# Editing an antibody Fv against a halobacterial output domain

The starting design was an antibody Fv modelled against a Halobacterial output domain-containing protein from Halobacteriales. All structures and outcomes here were predicted, not measured, and real binding may differ.

Target: MSISTDLIYRLAEKTSKDPSDLPPLADVVDPTVLERVVESADDSVDLDFRYLDHEVTVSGDGTVRVNERHE

Starting design: VH: QVQLKQSGAELVRPGASVKLSCKASGYTFTDSDINWLKKRPGQGLEWIARIILKYGSTYYNENFKDKATLTAEKSSSNVYMQLSSLTSEDSAVYFCARDGFDPGKYQFIDMDVWGTGTTVTVSS VL: DIVMTQSQKFMSTSGGDRVSITCKTSQNIGSSVAWFQQKPGQSPKLLIYSASNRYTGVSDRFTGSGSGTEFIFTISYAQSEDLADYFCHQYYSTPKTFGAGTKLELK

This is the structural model for those sequences.
């Protein structure tokens, strides 16, 4: 299972960038760690990282939050 | 292997429409975008439009918004561009090109694979 | 629209020399530049993306550098198979735009 294109499209939307204009996500997060988090299918497992000027959270259920830092 | 196969040359009359095709193979069709580009002799490439195949969303260069329409048929891995109200200014080679996804970098790579091009000739 | 300017329309090589092609942009575009090679009757081939990253299978004789508004594409040891048109491309914003190209010719 792979969430890689969905994540990229969501990041592009939230940052108002073309998907091809996004820098390599692998520069800020290990893709294998990201995939293991999503494969767990456990929404209590989160991966947090900074990307551009945003804070990104990916949950084990595949949910992506961007700039949702208050909670 | 990743390929984009384009339909054959078209000879058309002014005022007509033409529908060009671009068939993708060798990768997951919905994991990419397809761009269309125009090349006239002595001029640089012009970007016409892009379709995000995962969602079907289309984005057009303003200069081509009344000229080109992109559609896709996911079941056959085909993308189409219809050009309407043809004039001699529309005579060109038209390319499709994908924005491929590199899973190792988690990055789209802009126009990494191109089709072979379709020559459209608009004659009186 | 972002204008991509390649001031050199033609360049000549004797073979074996270093060739550099410059692309200037009308605004800062970070590193969102690609370089393409196109031979007559063929479709373009991607060589460099993100200003300096070689695409898969591209010879290490091809390099790219620069950021912001000026980008340089370099062939470190020009060979006969390198005779082609080379053009820069920006994907920073829509509409995506291209340089007019630089034709590399044998002297």
């Amino acid at each position: 299972m792979s969430i890689s294109t969905d994540l990229i499209y969501r990041l592009a939307e939230k940052t108002s960038k073309d998907p091809s204009d996004l820098p390599p996500l692998a520069d800020v997060v290990d893709p294998t760690v990201l995939e293991r988090v999503v494969e767990s299918a456990d929404d209590s497992v989160d991966l947090d990282f900074r990307y551009l000027d945003h804070e990104v959270t990916v949950s084990g259920d595949g949910t992506v939050r961007v700039n949702e830092r208050h909670e | 292997q990743v390929q984009l196969k384009q339909s054959g040359a078209e000879l058309v009359r002014p005022g007509a429409s033409v529908k060009l095709s671009c068939k993708a193979s060798g990768y997951t069709f919905t994991d990419s975008d397809i761009n269309w580009l125009k090349k006239r002799p002595g001029q640089g490439l012009e970007w016409i439009a892009r379709i995000i195949l995962k969602y079907g969303s289309t984005y057009y260069n303003e200069n081509f918004k009344d000229k080109a329409t992109l559609t896709a048929e996911k079941s056959s891995s085909n993308v189409y561009m219809q050009l309407s109200s043809l004039t001699s200014e529309d005579s060109a080679v038209y390319f499709c090109a994908r924005d491929g996804f590199d899973p190792g970098k988690y990055q789209f790579i802009d126009m990494d694979v191109w089709g072979t091009g379709t020559t459209v000739t608009v004659s009186s | 629209d972002i204008v991509m300017t390649q001031s050199q329309k033609f360049m000549s090589t004797s073979g074996g020399d270093r060739v550099s092609i410059t692309c200037k942009t009308s605004q800062n575009i970070g590193s969102s530049v690609a370089w393409f090679q196109q031979k007559p009757g063929q479709s373009p081939k991607l060589l460099i993306y993100s200003a300096s990253n070689r695409y898969t299978g591209v010879s290490d004789r091809f390099t790219g550098s620069g950021s912001g508004t000026e980008f340089i594409f370099t062939i470190s040891y020009a060979q006969s198979e390198d005779l082609a048109d080379y053009f820069c491309h920006q994907y920073y914003s829509t509409p995506k735009t291209f340089g007019a190209g630089t034709k590399l010719e044998l002297k």

Numbering is sequential along each chain. In CDR-H3, VH Phe101, Tyr106 and Phe108 covered a patch including target Ile8, Tyr9 and Leu25, while VH Lys105 and Tyr106 paired with the target's backbone. CDR-H1 and CDR-H2 gathered around target Tyr9, and VL met target Ser20 and Asp21.

## VH Tyr55Lys and VL Tyr91His

When VH Tyr55Lys and VL Tyr91His went in, predicted affinity roughly held. The tyrosines had hydrogen-bonded to target Asp6 and rested against Tyr9, Ser20 and Asp21, whereas their replacements only grazed the surface. Those contacts seemed dispensable, but neither edit was kept.

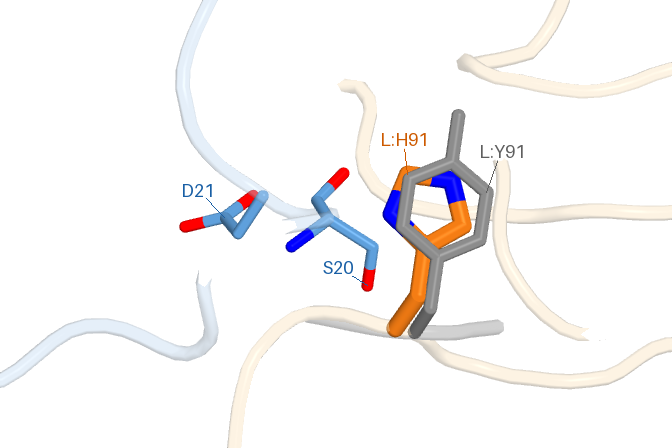
VL Tyr91His is shown with the old side chain gray, the new one orange, and target Ser20 and Asp21 blue. Here and below, any dashes link polar atoms that lie close in one sampled model; the discussion ignores those that don't recur across predictions.

## VH Tyr106Lys and Phe108Asp

Consider VH Tyr106Lys and Phe108Asp, which worsened predicted binding. The variant could not be placed reliably. Charges probably made poor substitutes for rings lying against target Ile8, Leu25 and Leu34, and the parent sequence stayed.

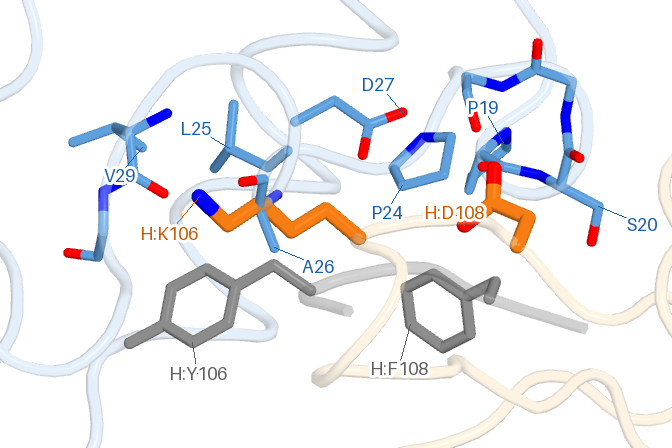
VH Tyr106Lys and Phe108Asp are overlaid on the parent pose near target Pro19, Pro24 and Leu25.

## VH Phe101Leu and VL Tyr91Met

With VH Phe101Leu and VL Tyr91Met, the binder was predicted to hold the target less firmly. VH Phe101 had covered target Thr5 and Ile8, and VL Tyr91 target Ser20 and Asp21. No dependable pose explained the decline, and both edits were dropped.

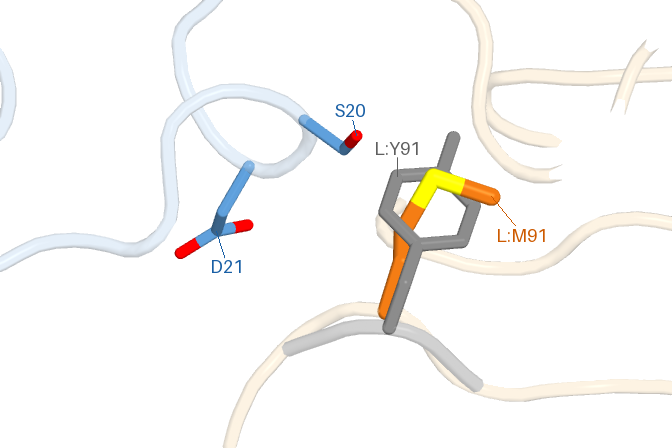
VL Tyr91Met is overlaid on the parent pose beside target Ser20 and Asp21.

## VH Tyr106Ile and VL Ser93Ile

The variant carrying VH Tyr106Ile and VL Ser93Ile was predicted to bind more strongly than the parent sequence, and replaced it. VH Ile106 kept the backbone bond to target Leu25 and exchanged target Leu34 for Ile8, suggesting that its branched shape suited this hydrophobic patch. VL position 93 made no steady contact either way.

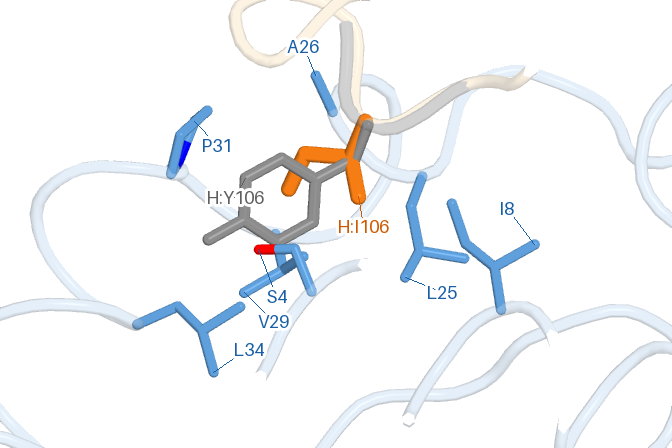
VH Tyr106Ile appears among target Ser4, Ile8, Leu25, Pro31 and Leu34.

## VH Tyr55Glu and Lys105Pro

VH Tyr55Glu and Lys105Pro seemed to diminish predicted affinity sharply and were discarded. No trustworthy pose emerged. Proline may have disturbed the backbone pairing with target Leu25 and Ala26, or glutamate may have repelled target Asp6.

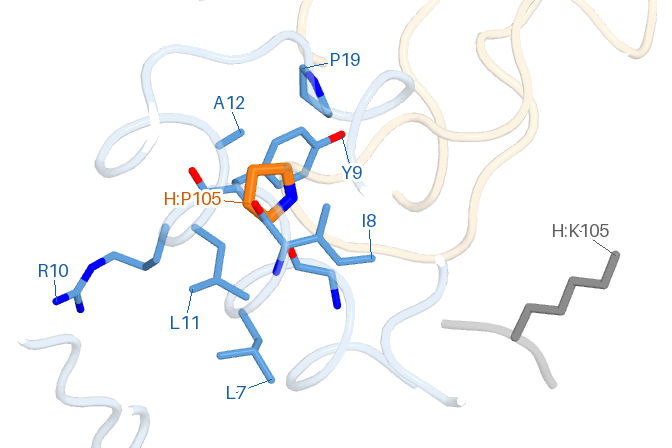
VH Lys105Pro is overlaid on the parent pose, with target Thr5, Ile8 and Tyr9 drawn.

## VH Thr28Asn and Asp33Leu

When VH Thr28Asn and Asp33Leu entered CDR-H1, predicted affinity rose, and both were kept. VH Leu33 traded a hydrogen bond to target Tyr9 for packing against target Tyr9 and Pro19, plausibly a better match for those rings. VH position 28 stayed out of steady contact.

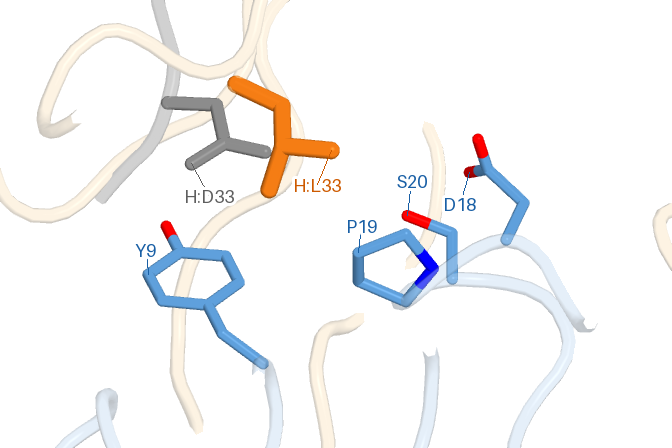
VH Asp33Leu appears with target Tyr9, Asp18, Pro19 and Ser20.

## VH Lys54Tyr and Phe108Tyr

Consider VH Lys54Tyr and Phe108Tyr, which together weakened modelled binding. VH Tyr54 gave up a salt bridge to target Asp6 and reached target Met1, while VH Tyr108 added a hydrogen bond to target Tyr9. Neither could be blamed individually, and the parent sequence stood.

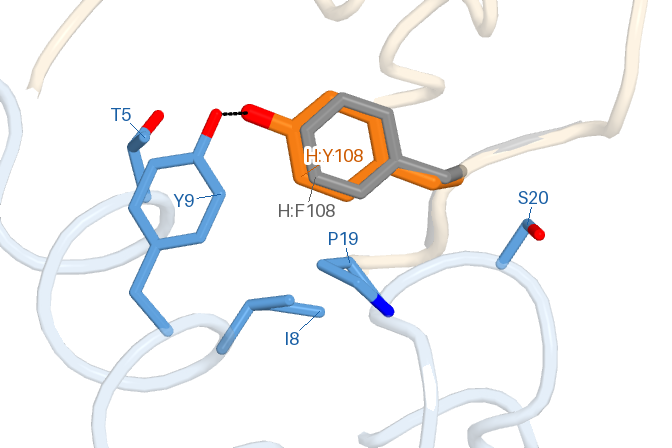
VH Phe108Tyr appears with target Ile8, Tyr9, Pro19 and Ser20.

## VH Arg50Lys and Ile52Val

With VH Arg50Lys and Ile52Val in CDR-H2, the predicted grip loosened, so neither was retained. Lysine preserved the salt bridge to target Asp18, and valine still touched target Tyr9 and Pro19. The contacts offered no clear explanation.

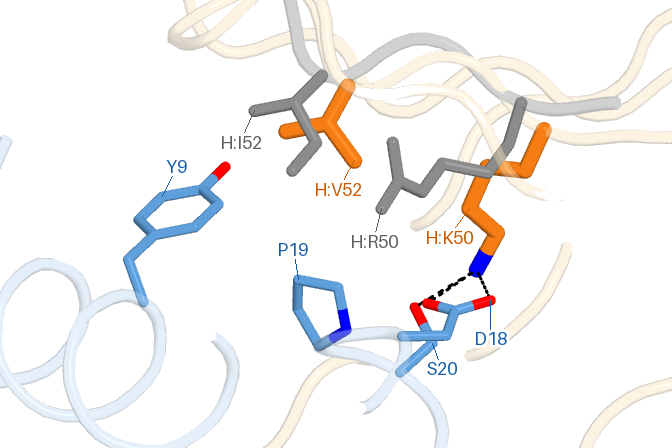
VH Arg50Lys and Ile52Val appear with target Tyr9, Asp18, Pro19 and Ser20.

## VH Phe108Tyr and Asp110Gly

The variant with VH Phe108Tyr and Asp110Gly was computed to bind more strongly and became the parent sequence. VH Tyr108 again hydrogen-bonded to target Tyr9 while keeping its packing against target Ile8 and Pro19. VH Asp110 had only brushed target Ser20, and glycine made no steady contact. Shedding a negative charge near this acidic target may have helped.

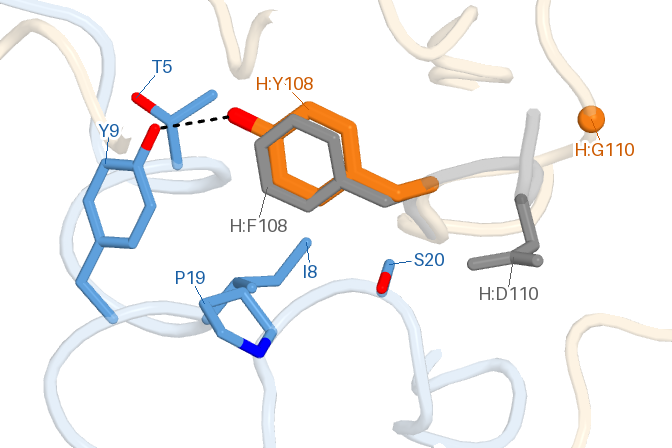
VH Phe108Tyr and Asp110Gly appear with target Ile8, Tyr9, Pro19 and Ser20.

## VH Ile106Leu and VL Tyr92His

VH Ile106Leu and VL Tyr92His appeared to cut predicted affinity greatly and were rejected. Leucine kept the backbone bond to target Leu25 but lost target Ile8, hinting that shape mattered beyond hydrophobicity. VL position 92 skimmed target Asp21 before and after, though its contribution was not separated.

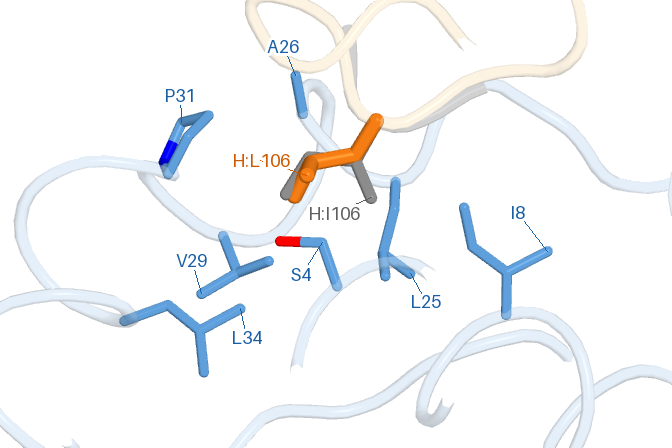
VH Ile106Leu appears among target Ser4, Ile8, Leu25 and Pro31.

## VH Lys105Trp and VL Thr94His

When VH Lys105Trp and VL Thr94His were introduced, predicted affinity fell steeply, and neither was kept. The pose was uncertain. The bulkier residues may have disrupted VH backbone pairing with target Leu25 and Ala26, or the hydrogen bonds from VL Thr94 to target Asp21.

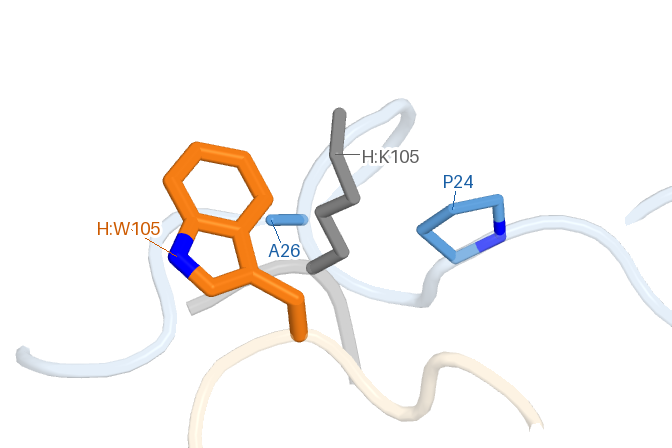
VH Lys105Trp appears beside target Pro24 and Ala26.

## VH Asp31Pro and Leu33Phe

Consider VH Asp31Pro and Leu33Phe, which made predicted binding far worse and were set aside. Proline settled against target Tyr9, which aspartate had only grazed, and phenylalanine added target Ser20 to leucine's contacts. This extra packing did not explain the loss, though crowding or loop strain might.

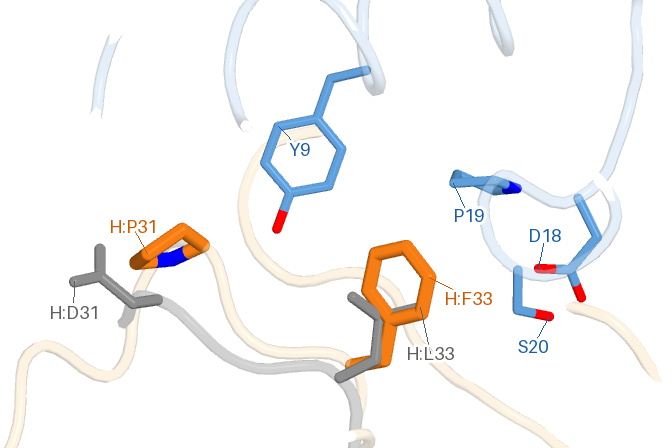
VH Asp31Pro and Leu33Phe appear with target Tyr9, Asp18, Pro19 and Ser20.

## VH Lys54Tyr

With VH Lys54Tyr alone, the binder was predicted to hold on more firmly, and the edit was carried forward. The ring lay against target Met1 and Tyr9, apparently compensating for the lost salt bridge to target Asp6. This design differed from the earlier, weaker double-tyrosine design only by VH Asp110Gly, showing that glycine's predicted benefit in this background.

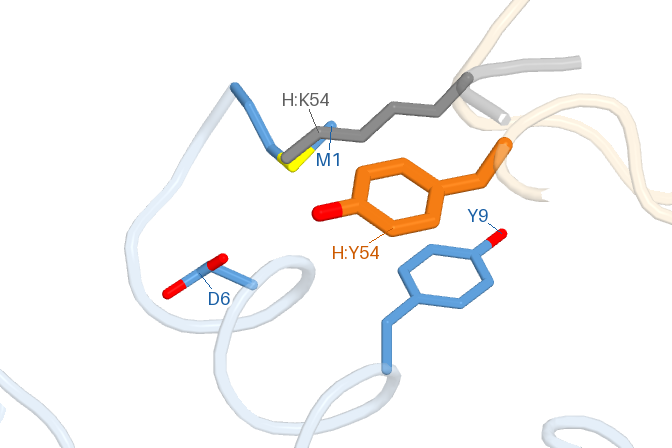
VH Lys54Tyr appears with target Met1, Asp6 and Tyr9.

## VH Leu33Asp

The VH Leu33Asp variant was predicted to bind far less strongly than the parent sequence, which stayed. Leucine had by then been resting against target Ser20. Aspartate regained its hydrogen bond to target Tyr9 but sat near target Asp18, so repulsion probably outweighed that bond.

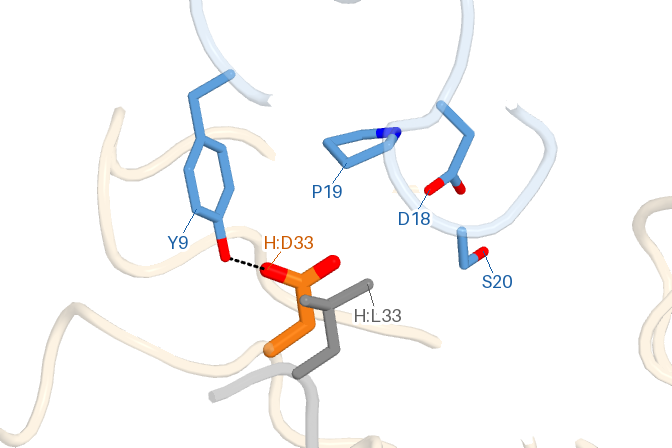
VH Leu33Asp appears with target Tyr9, Asp18, Pro19 and Ser20.

## VH Gln107Leu and VL Tyr92Asn

VH Gln107Leu and VL Tyr92Asn seemed to reduce computed affinity severely and were dropped. The glutamine had lain along target Pro23 and Pro24, while the tyrosine scarcely reached target Asp21. Without a reliable pose, the cause remained open.

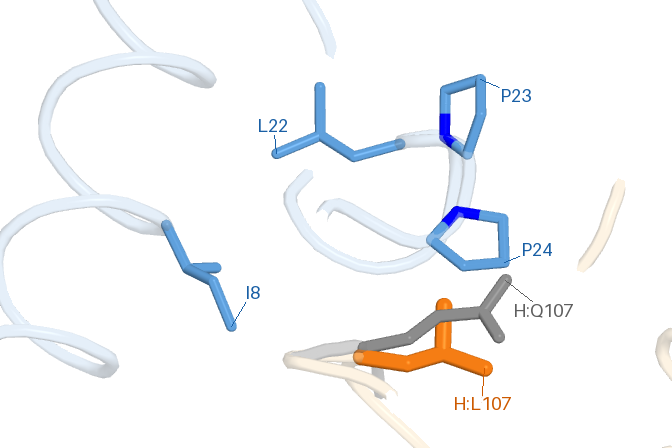
VH Gln107Leu appears with target Ile8, Leu22, Pro23 and Pro24.

## VH Ile34Met and Asp99Asn

When VH Ile34Met and Asp99Asn went in, predicted affinity rose, and both joined the parent sequence. VH position 34 still lacked steady contact, and position 99 still only brushed target Ser20. These contacts explained little, but removing another negative charge may have helped, and VH Leu33 regained target Tyr9.

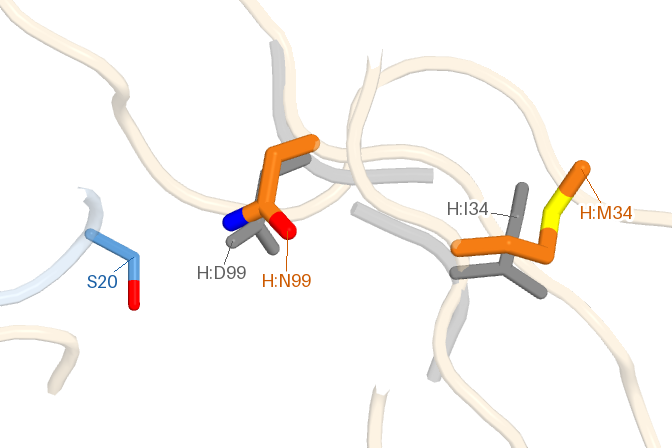
VH Ile34Met and Asp99Asn appear with target Ser20.

## VH Leu33Glu and VL Thr94Ala

Consider VH Leu33Glu and VL Thr94Ala, which greatly worsened predicted binding and were not kept. Glutamate exchanged packing against target Tyr9 for hydrogen bonds to target Ser20, while alanine lost the bonds to target Asp21. The added acid, the lost bonds or both could have been responsible.

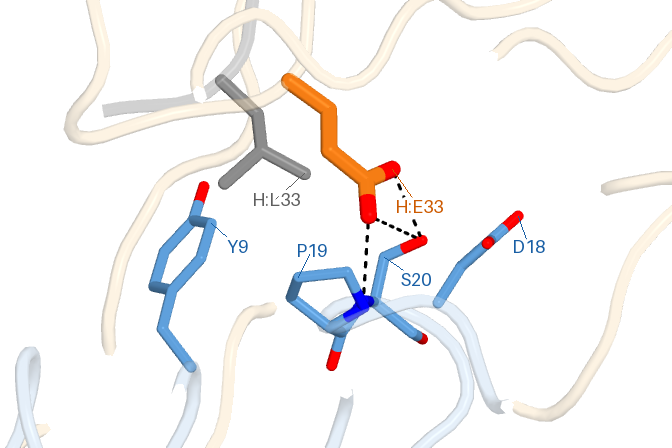
VH Leu33Glu appears with target Tyr9, Asp18, Pro19 and Ser20.

## The accumulated edits

The best design combined VH Thr28Asn, Asp33Leu, Ile34Met, Lys54Tyr, Asp99Asn, Tyr106Ile, Phe108Tyr and Asp110Gly with VL Ser93Ile. It was predicted to bind far better than the start, through a confidently modelled interface.

Final design: VH: QVQLKQSGAELVRPGASVKLSCKASGYNFTDSLMNWLKKRPGQGLEWIARIILYYGSTYYNENFKDKATLTAEKSSSNVYMQLSSLTSEDSAVYFCARNGFDPGKIQYIGMDVWGTGTTVTVSS VL: DIVMTQSQKFMSTSGGDRVSITCKTSQNIGSSVAWFQQKPGQSPKLLIYSASNRYTGVSDRFTGSGSGTEFIFTISYAQSEDLADYFCHQYYITPKTFGAGTKLELK

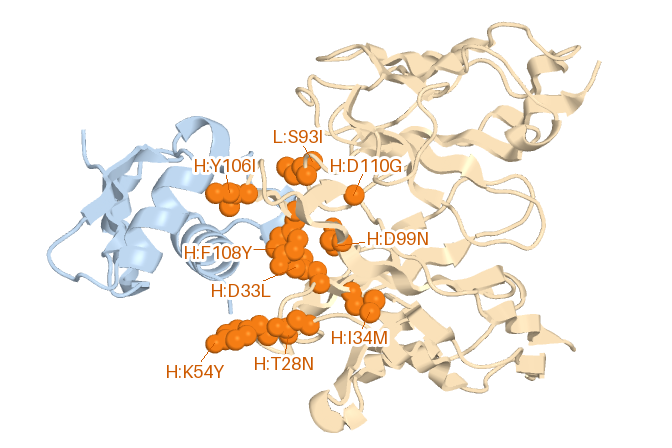
The final complex shows the target pale blue, the binder pale orange and the changed side chains as orange spheres.

The predictions favored an interface built around CDR-H3. It used isoleucine at VH 106 against target Ile8 and Leu25, aromatic rings at VH 101 and 108, glutamine at VH 107, and backbone pairing through VH 105 and 106. Around target Tyr9, they favored leucine at VH 33 and tyrosine at VH 54. VH Arg50 met target Asp18, while VL Thr94 and Lys96 supplied polar and positive partners for target Asp21.

The clearest thing to avoid was an acid facing the target's Asp18 to Asp21 stretch, at VH 33 and probably at VH 99 and 110. Designs with charges at VH 106 and 108, leucine at VH 106, or proline or tryptophan at VH 105 also fared poorly in the predictions, although those warnings came from paired edits.